Target: transglycosylase SLT domain-containing protein from Streptomyces (possibly one domain of it): MSSAQYSCLSNVVYRESSWDPFATNSSSGAYGLFQALPGSKMESAGSDWRTNPLTQMRWGISYMNSRYGSPCDAWYFWQKNGWY
Starting antibody Fv, heavy chain (HC) then light chain (LC), each numbered sequentially from its own first residue: VH: EVQLQESGPSLVKPSQTLSLTCSVTGDSITSKYWSWIRKFPGNKLEYMGYILPQGNANYHPSLKSRISITRDTSKNQYYLQLNSVTTEDTATYYCASEGLDVWGAGTTVTVSS VL: DIVLTQSPATLSVTPGDSVSLSCRASQSILNYLHWYQQKSHESPRLLIKYASTRVSGIPSRFSGSGSGTDFTLSINSVETEDFGMYFCQQNDDLPLTFGGGTKLEIK

Folding the sequences together gives this model.
């Protein structure tokens, strides 16, 4: 992953969870580093998704690549919309 | 092995509250999400909501004003409460584990005067 | 709400036939699509998760494909125990939703 893409990834994680792999939105139930909703869809990257930040990172990178094309595209979407 | 079983009344009168219990064995109800789903006559499935490991719940928007999902961790049970029922709430109700991979046997509830 | 549209509503086949069941999503759900079987008087059984991953213990004649908005469950050489209802379900966004079902019945 390029330095630019890592920076974009880091921005999303910071704004979503402040790098807390246990962050939970009390009203929606969004969970983890990337605030997945529902959090259980991170299971696609590993069964230990609830507690393992590396599994969450793998999921988040894969999700941003699939949904947006890249972490920077996801970050630019976030900047426009306040969510991703 | 995780097992779930629904219990509660099979007949409820209109305007009353439907209350169901899901008893869970083989896992703790604080370890994962736990769900309620119902199946209407005509085979339509509706995901009603779930309870989080933290104890708060998320609900289908159409039910939000009259649904409550709660738990009792000491009994390893979680509960469905649906207020102000009508005949359109007649369905088979299921509890299910996170990922919807283990389901209870289901309990049929008829709403009728 | 993400609407899942299953077609056909009913498939009438004889054992040994191969069939395909369709599920179409109203918006892209990537691969967050799961397939269930429900026989009369039974609870739903998870067959395929994440569009194409067969659950342990599910016969190899069941397979799933697709991504985005168009998904297919294929049954190669239908057996008599396969008759019943099939539902797709998505967990890409809340509320979680199911398709209307496809009934697989004997011709």
């Amino acid at each position: 992953m390029s330095s630019a893409q890592y920076s974009c990834l880091s921005n999303v994680v910071y704004r979503e969870s402040s790098w807390d792999p246990f962050a939970t939105n009390s009203s929606s139930g969004a969970y983890g580093l990337f605030q997945a909703l529902p959090g259980s869809k991170m299971e696609s990257a590993g069964s230990d998704w609830r507690t393992n930040p590396l599994t969450q990172m793998r999921w988040g990178i894969s999700y941003m690549n699939s949904r947006y094309g890249s972490p920077c595209d996801a970050w630019y979407f976030w900047q426009k919309n306040g969510w991703y | 092995e995780v097992q779930l079983q629904e219990s509660g009344p099979s007949l409820v009168k209109p305007s009353q509250t439907l209350s169901l219990t899901c008893s869970v064995t083989g896992d703790s109800i604080t370890s994962k999400y736990w769900s309620w789903i119902r199946k209407f006559p005509g085979n339509k499935l509706e995901y009603m909501g779930y309870i989080l490991p933290q104890g708060n719940a998320n609900y289908h928007p159409s039910l939000k004003s009259r649904i409550s999902i709660t738990r009792d961790t000491s009994k390893n049970q979680y509960y469905l409460q649906l207020n102000s029922v009508t005949t359109e709430d007649t369905a088979t109700y299921y509890c299910a584990s996170e990922g919807l991979d283990v389901w209870g046997a289901g309990t049929t509830v008829t709403v009728s005067s | 709400d993400i609407v899942l549209t299953q077609s056909p509503a009913t498939l009438s086949v004889t054992p040994g036939d191969s069939v395909s069941l369709s599920c179409r999503a109203s918006q892209s759900i990537l691969n967050y699509l799961h397939w269930y079987q429900q026989k009369s008087h039974e609870s739903p059984r998870l067959l395929i998760k994440y569009a194409s991953t067969r659950v342990s213990g599910i016969p190899s004649r069941f397979s799933g494909s697709g991504s985005g908005t168009d998904f297919t469950l294929s049954i190669n050489s239908v057996e008599t125990e396969d008759f019943g209802m099939y539902f797709c379900q998505q967990n890409d966004d809340l509320p979680l939703t199911f398709g209307g079902g496809t009934k697989l019945e004997i011709k």
Nothing here was measured at the bench: the structures came from a prediction model, and each effect was called from how that model scored the interface.

The first step made two LC replacements in the starting Fv, Y32K in CDR-L1 and Y50W in CDR-L2, and the pair was predicted to be strongly deleterious. In the template, LC Y32 packed against target K41 and Y63 and hydrogen-bonded to W59, while LC Y50 packed on E43 and S44 and hydrogen-bonded to E43. The model gave no reliable placement for the new side chains, so their contacts are unknown. One likely problem is that K32 brought a positive charge towards target K41, but the two effects cannot be separated. The starting Fv remained the template.

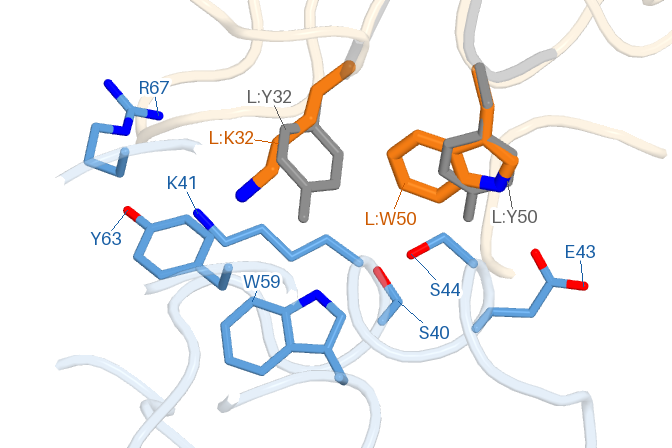
LC Y32K and Y50W laid onto the template's pose, with the old side chains in gray, the new ones in orange and target residues including K41, E43, W59 and Y63 in blue. Each close-up shows one of several predicted models, with close polar atoms joined by dashes; only those that persist from model to model count as bonds in the text.

Step 2 combined LC Y50A with LC L94Q in CDR-L3, and the calculation disfavored it. A50 had no lasting contact with the target, whereas Y50 had held E43 and S44. Q94 still packed on target L37, as L94 had. The loss of the large ring at 50 probably mattered, though the pairing leaves that unproven. On the other chain, HC S31 and HC Y33 lost their hydrogen bonds to R50 and G39, and HC K32 came close to the like-charged R50. The template did not change.

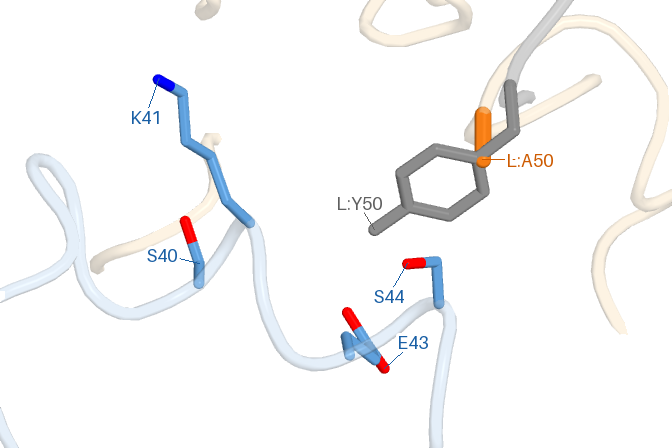
LC Y50A, with target residues S40, K41, E43 and S44.

Step 3 tested a single replacement in CDR-H1, HC Y33F, and predicted affinity was lower. The Y33 side chain had hydrogen-bonded to the backbone of target G39 and packed on S40. F33 kept the ring but not the hydroxyl, and it made only slight contact with G29. Losing the polar group is a plausible reason for the drop. HC K32 also moved near R50, two positive charges close together. The template was kept.

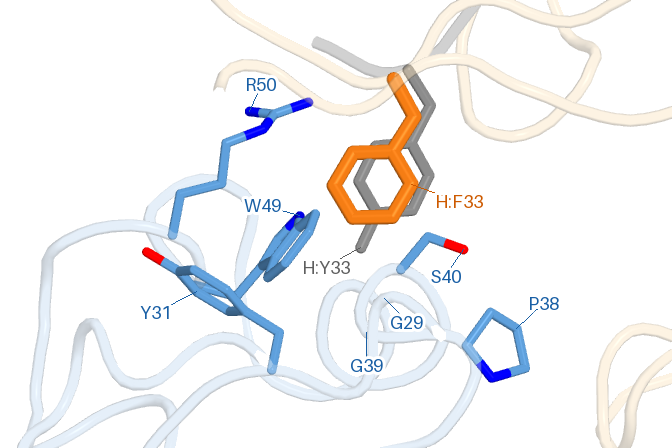
HC Y33F, with target residues including G29, G39, S40 and R50.

Step 4 was another single replacement, LC D92Y in CDR-L3, and it was expected to hurt badly. D92 formed salt bridges with target K41 and R67, and its backbone hydrogen-bonded to K41. No trustworthy pose came out for Y92. Tyrosine carries no negative charge to offer those two basic residues, which probably explains much of the fall. D92 stayed in the template.

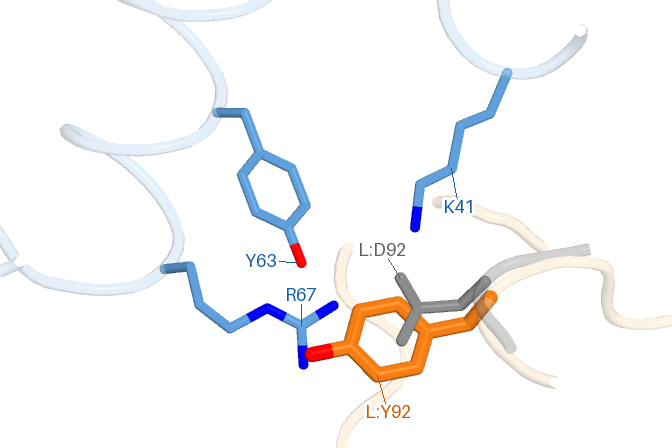
LC D92Y laid onto the template's pose, with target residues K41, Y63 and R67.

Step 5 joined HC N56H in CDR-H2 to LC Y32Q in CDR-L1, and the double variant was predicted to bind much more weakly. HC N56 had hydrogen-bonded through its side chain to the backbone of target S26, and LC Y32 had its contacts with K41, Y63 and W59. Neither new residue was placed with confidence. Glutamine is polar but has no aromatic ring to set against Y63, which may have contributed; the share due to N56H is unknown. The template stood.

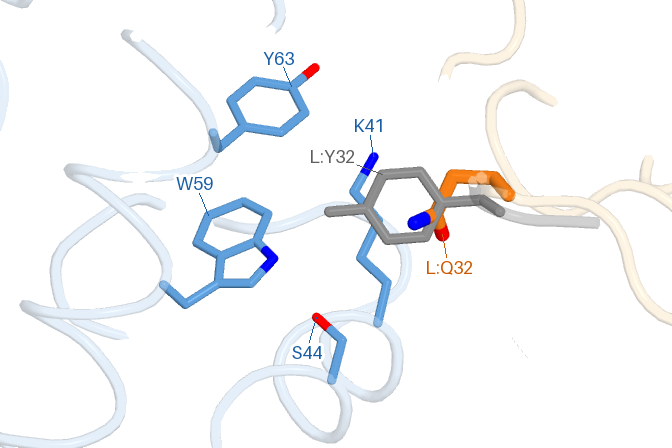
LC Y32Q laid onto the template's pose, with target residues K41, S44, W59 and Y63.

Step 6 paired LC L30H in CDR-L1 with LC Y50T in CDR-L2, a combination the calculation strongly disfavored. L30 had packed on target Y63, S66 and R67, and Y50 on E43 and S44. The pose was again too uncertain to show what H30 and T50 did. Both changes removed bulk or greasiness from residues that had been packing, a reasonable but unconfirmed cause. Neither was carried forward.

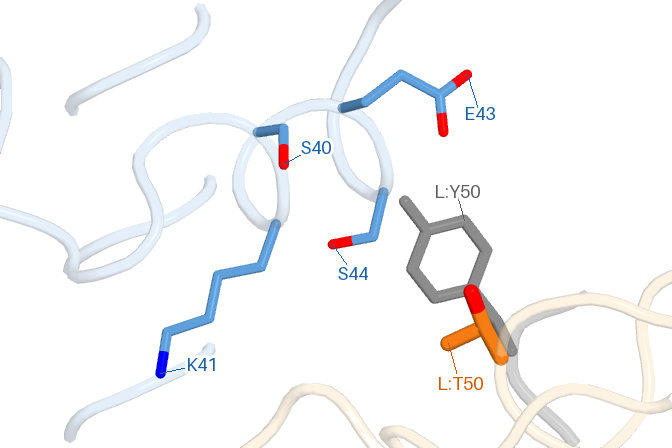
LC Y50T laid onto the template's pose, with target residues S40, K41, E43 and S44.

Step 7 put a larger ring into CDR-H1 with HC Y33W and shortened a CDR-L3 side chain with LC L94A; together they were predicted to be deleterious. W33 only grazed target G29 and Y31, and the hydrogen bond to G39 and the packing on S40 were gone. A94 still packed on L37. HC N56 also lost its hydrogen bond to S26. The extra size of tryptophan may have suited this spot poorly, but L94A could have played a part. The template was unchanged.

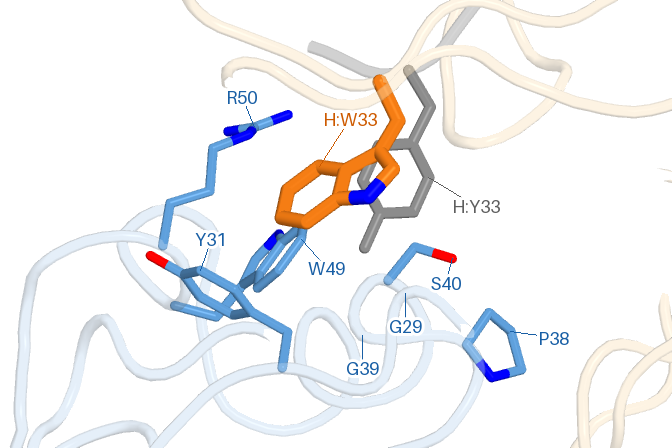
HC Y33W, with target residues including G29, Y31, G39 and S40.

Step 8 brought together HC Y33N and LC Y50M, and predicted affinity was far lower. Each replacement removed an aromatic residue, one facing target G39 and S40, the other facing E43 and S44. The model could not position N33 or M50 reliably, so the loss of both rings is only a guess at the cause. Both tyrosines stayed.

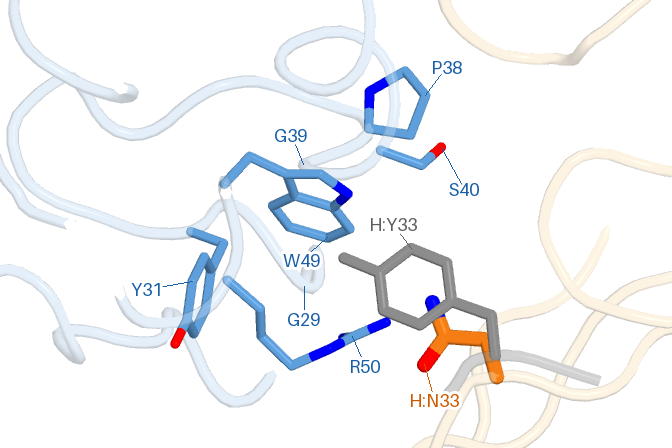
HC Y33N laid onto the template's pose, with target residues including G29, G39, S40 and R50.

Step 9 changed only LC Y50 to histidine, and the prediction was essentially neutral. H50 went on packing against target E43 and S44 but lost the hydrogen bond to E43. Some HC contacts disappeared too: S31 with R50, Y33 with G39, and the packing of E98 on S40. Histidine is still a ring, which may be why so little changed overall. With no gain, Y50H was not adopted.

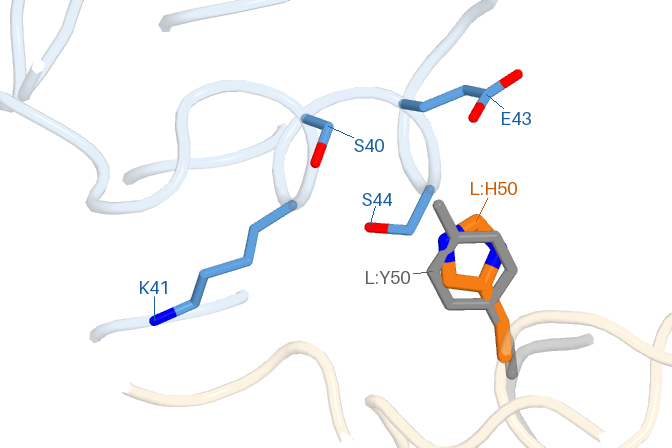
LC Y50H, with target residues S40, K41, E43 and S44.

Step 10 made LC Y50F together with LC L96E in CDR-L3, and the pair was predicted to be beneficial. F50 gave up the hydrogen bond to target E43 but packed on K41 as well as E43 and S44. Position 96 touched P38 only lightly, both before and after. HC Y33 and LC N91 now packed on P38, while Y33 lost its hydrogen bond to G39. The broader packing of F50 is a likely contributor, though L96E was never tested alone. Both replacements entered the template.

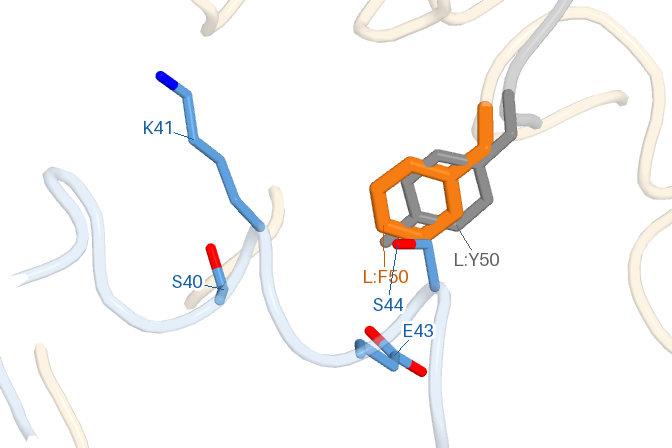
LC Y50F, with target residues S40, K41, E43 and S44.

Step 11 added HC K32Y in CDR-H1 and LC F50N to that new template, and the result was predicted to bind more weakly. Y32 packed on target R50, where K32 had hardly made contact. N50, however, had no steady contact, so the packing of F50 on K41, E43 and S44 was lost. That loss may have outweighed the gain at HC 32. The template kept K32 and F50.

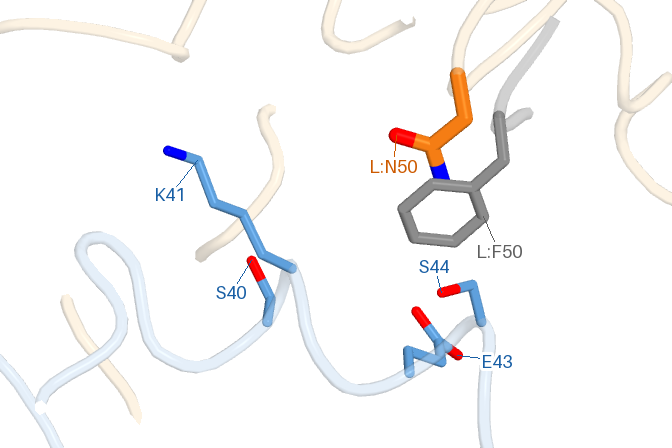
LC F50N, with target residues S40, K41, E43 and S44.

Step 12 was the single replacement HC Q54E in CDR-H2, and it came out neutral. Q54 had packed on target T24, and E54 only brushed it. A small contact at this edge of the interface apparently carried little weight. Q54 was retained.

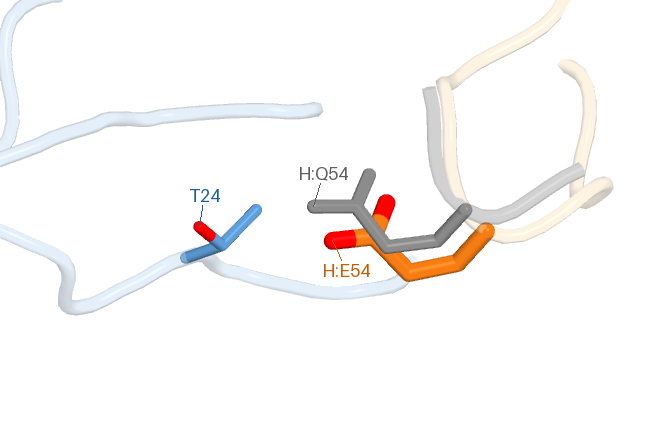
HC Q54E, with target residue T24.

Step 13 coupled HC Y50L in CDR-H2 with LC N91H in CDR-L3, and the calculation disfavored the pair. H91 looked good by its contacts, packing on target P38, S40 and K41 and hydrogen-bonding to S40. L50, in contrast, lost the side-chain hydrogen bond that HC Y50 had made to the backbone of S28, since leucine has no polar group to make one. LC F50 also stopped packing on K41. The harm may lie with Y50L, but N91H was not tried by itself. Neither was kept.

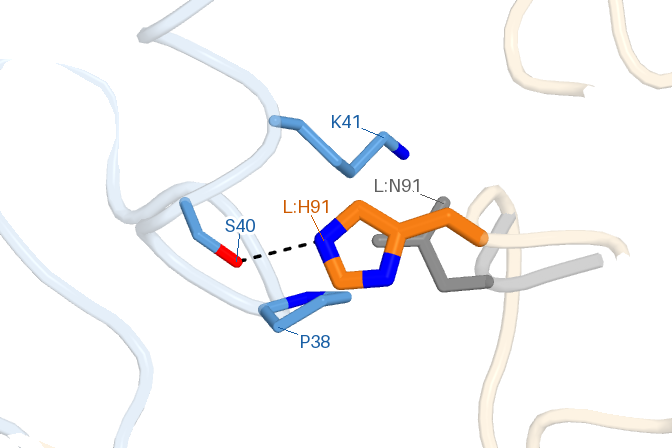
LC N91H, with target residues P38, S40 and K41.

Step 14 replaced only LC N31, in CDR-L1, with isoleucine, and the change was expected to help. N31 had no steady contact with the target, and I31 did little more than touch S44. So slight a contact does not really account for the gain. N31I joined Y50F and L96E in the template.

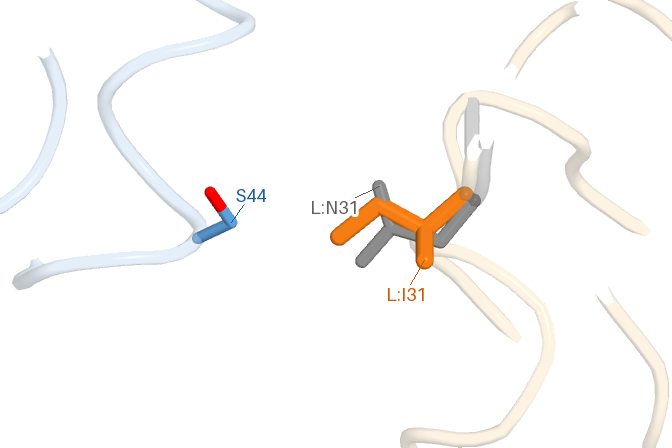
LC N31I, with target residue S44.

Step 15 made LC F50I and LC D92S, and predicted affinity fell sharply. I50 packed only on target S44, no longer on K41 or E43. S92 kept the backbone hydrogen bond to K41 but lost the salt bridges with K41 and R67, as expected for a side chain without charge. Both losses may have counted. The template was left alone.

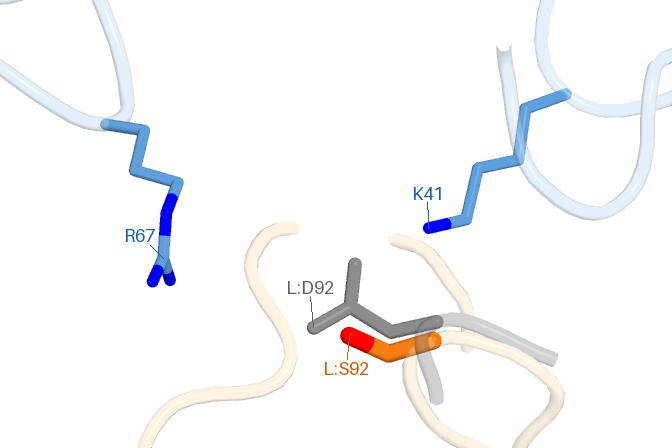
LC D92S, with target residues K41 and R67.

Step 16 combined HC Y33D in CDR-H1 with HC N58V in CDR-H2, and the pair was favored by the calculation. In the template, Y33 had packed on target G29 and hydrogen-bonded to its backbone, and N58 had hydrogen-bonded to the backbone of S27. Afterwards D33 lay just within reach of R50, and V58 lightly touched S27, S28 and G29. HC Q54 gained a hydrogen bond to T24, while HC Y50 lost its bond to S28. The negative charge of D33 near R50 may have helped, but the contacts do not fully explain the gain, and neither replacement was isolated. Both were adopted.

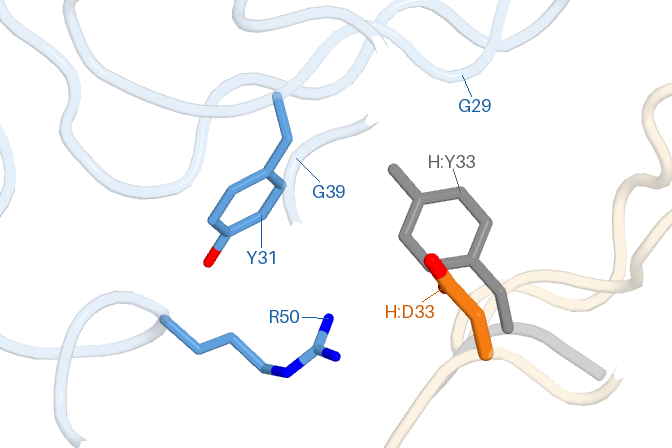
HC Y33D, with target residues G29, Y31, G39 and R50.

The last template was the best design overall, predicted to be far better than the start. It carried HC Y33D/N58V and LC N31I/Y50F/L96E.
Final Fv, HC then LC: VH: EVQLQESGPSLVKPSQTLSLTCSVTGDSITSKDWSWIRKFPGNKLEYMGYILPQGNAVYHPSLKSRISITRDTSKNQYYLQLNSVTTEDTATYYCASEGLDVWGAGTTVTVSS VL: DIVLTQSPATLSVTPGDSVSLSCRASQSILIYLHWYQQKSHESPRLLIKFASTRVSGIPSRFSGSGSGTDFTLSINSVETEDFGMYFCQQNDDLPETFGGGTKLEIK

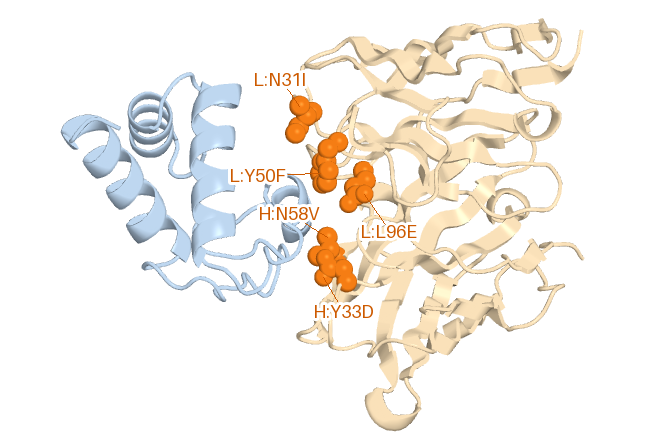
The whole final complex, with the target in pale blue, the binder in pale orange and the side chains that differ from the start as orange spheres.

Taken together, the predictions favored a binder that met the target's basic residues with acid. LC D92 had the clearest case: it paired with K41 and R67, and losing its charge went with a sharp drop both times, once as a lone change. HC E98, bridged to R50, and LC K49, bridged to E43, were never varied, but they fit the same pattern of opposite charges.

LC 50 favored a flat ring of moderate size over K41, E43 and S44. Phenylalanine came with a gain and histidine was neutral, while alanine, threonine, methionine, asparagine and isoleucine all appeared in losing pairs. Tryptophan did too, so a bigger ring is not a safe choice. LC Y32, between K41, Y63 and W59, is best left as tyrosine, since lysine and glutamine both came with large losses, though never alone. Greasy L30 is worth keeping against Y63, S66 and R67, on thinner evidence.

HC 33 was less simple. Phenylalanine alone hurt, tryptophan and asparagine sat in losing pairs, and aspartate sat in a winning one, made in a later template. LC 94 kept its packing on L37 even as alanine or glutamine, and HC Q54 tolerated glutamate. The main things to avoid are positive charge near K41, R50 or R67, the loss of D92's charge, and small or non-aromatic side chains at LC 50. A new contact alone was no guarantee of a better prediction, as LC N91H and HC K32Y showed in their pairs.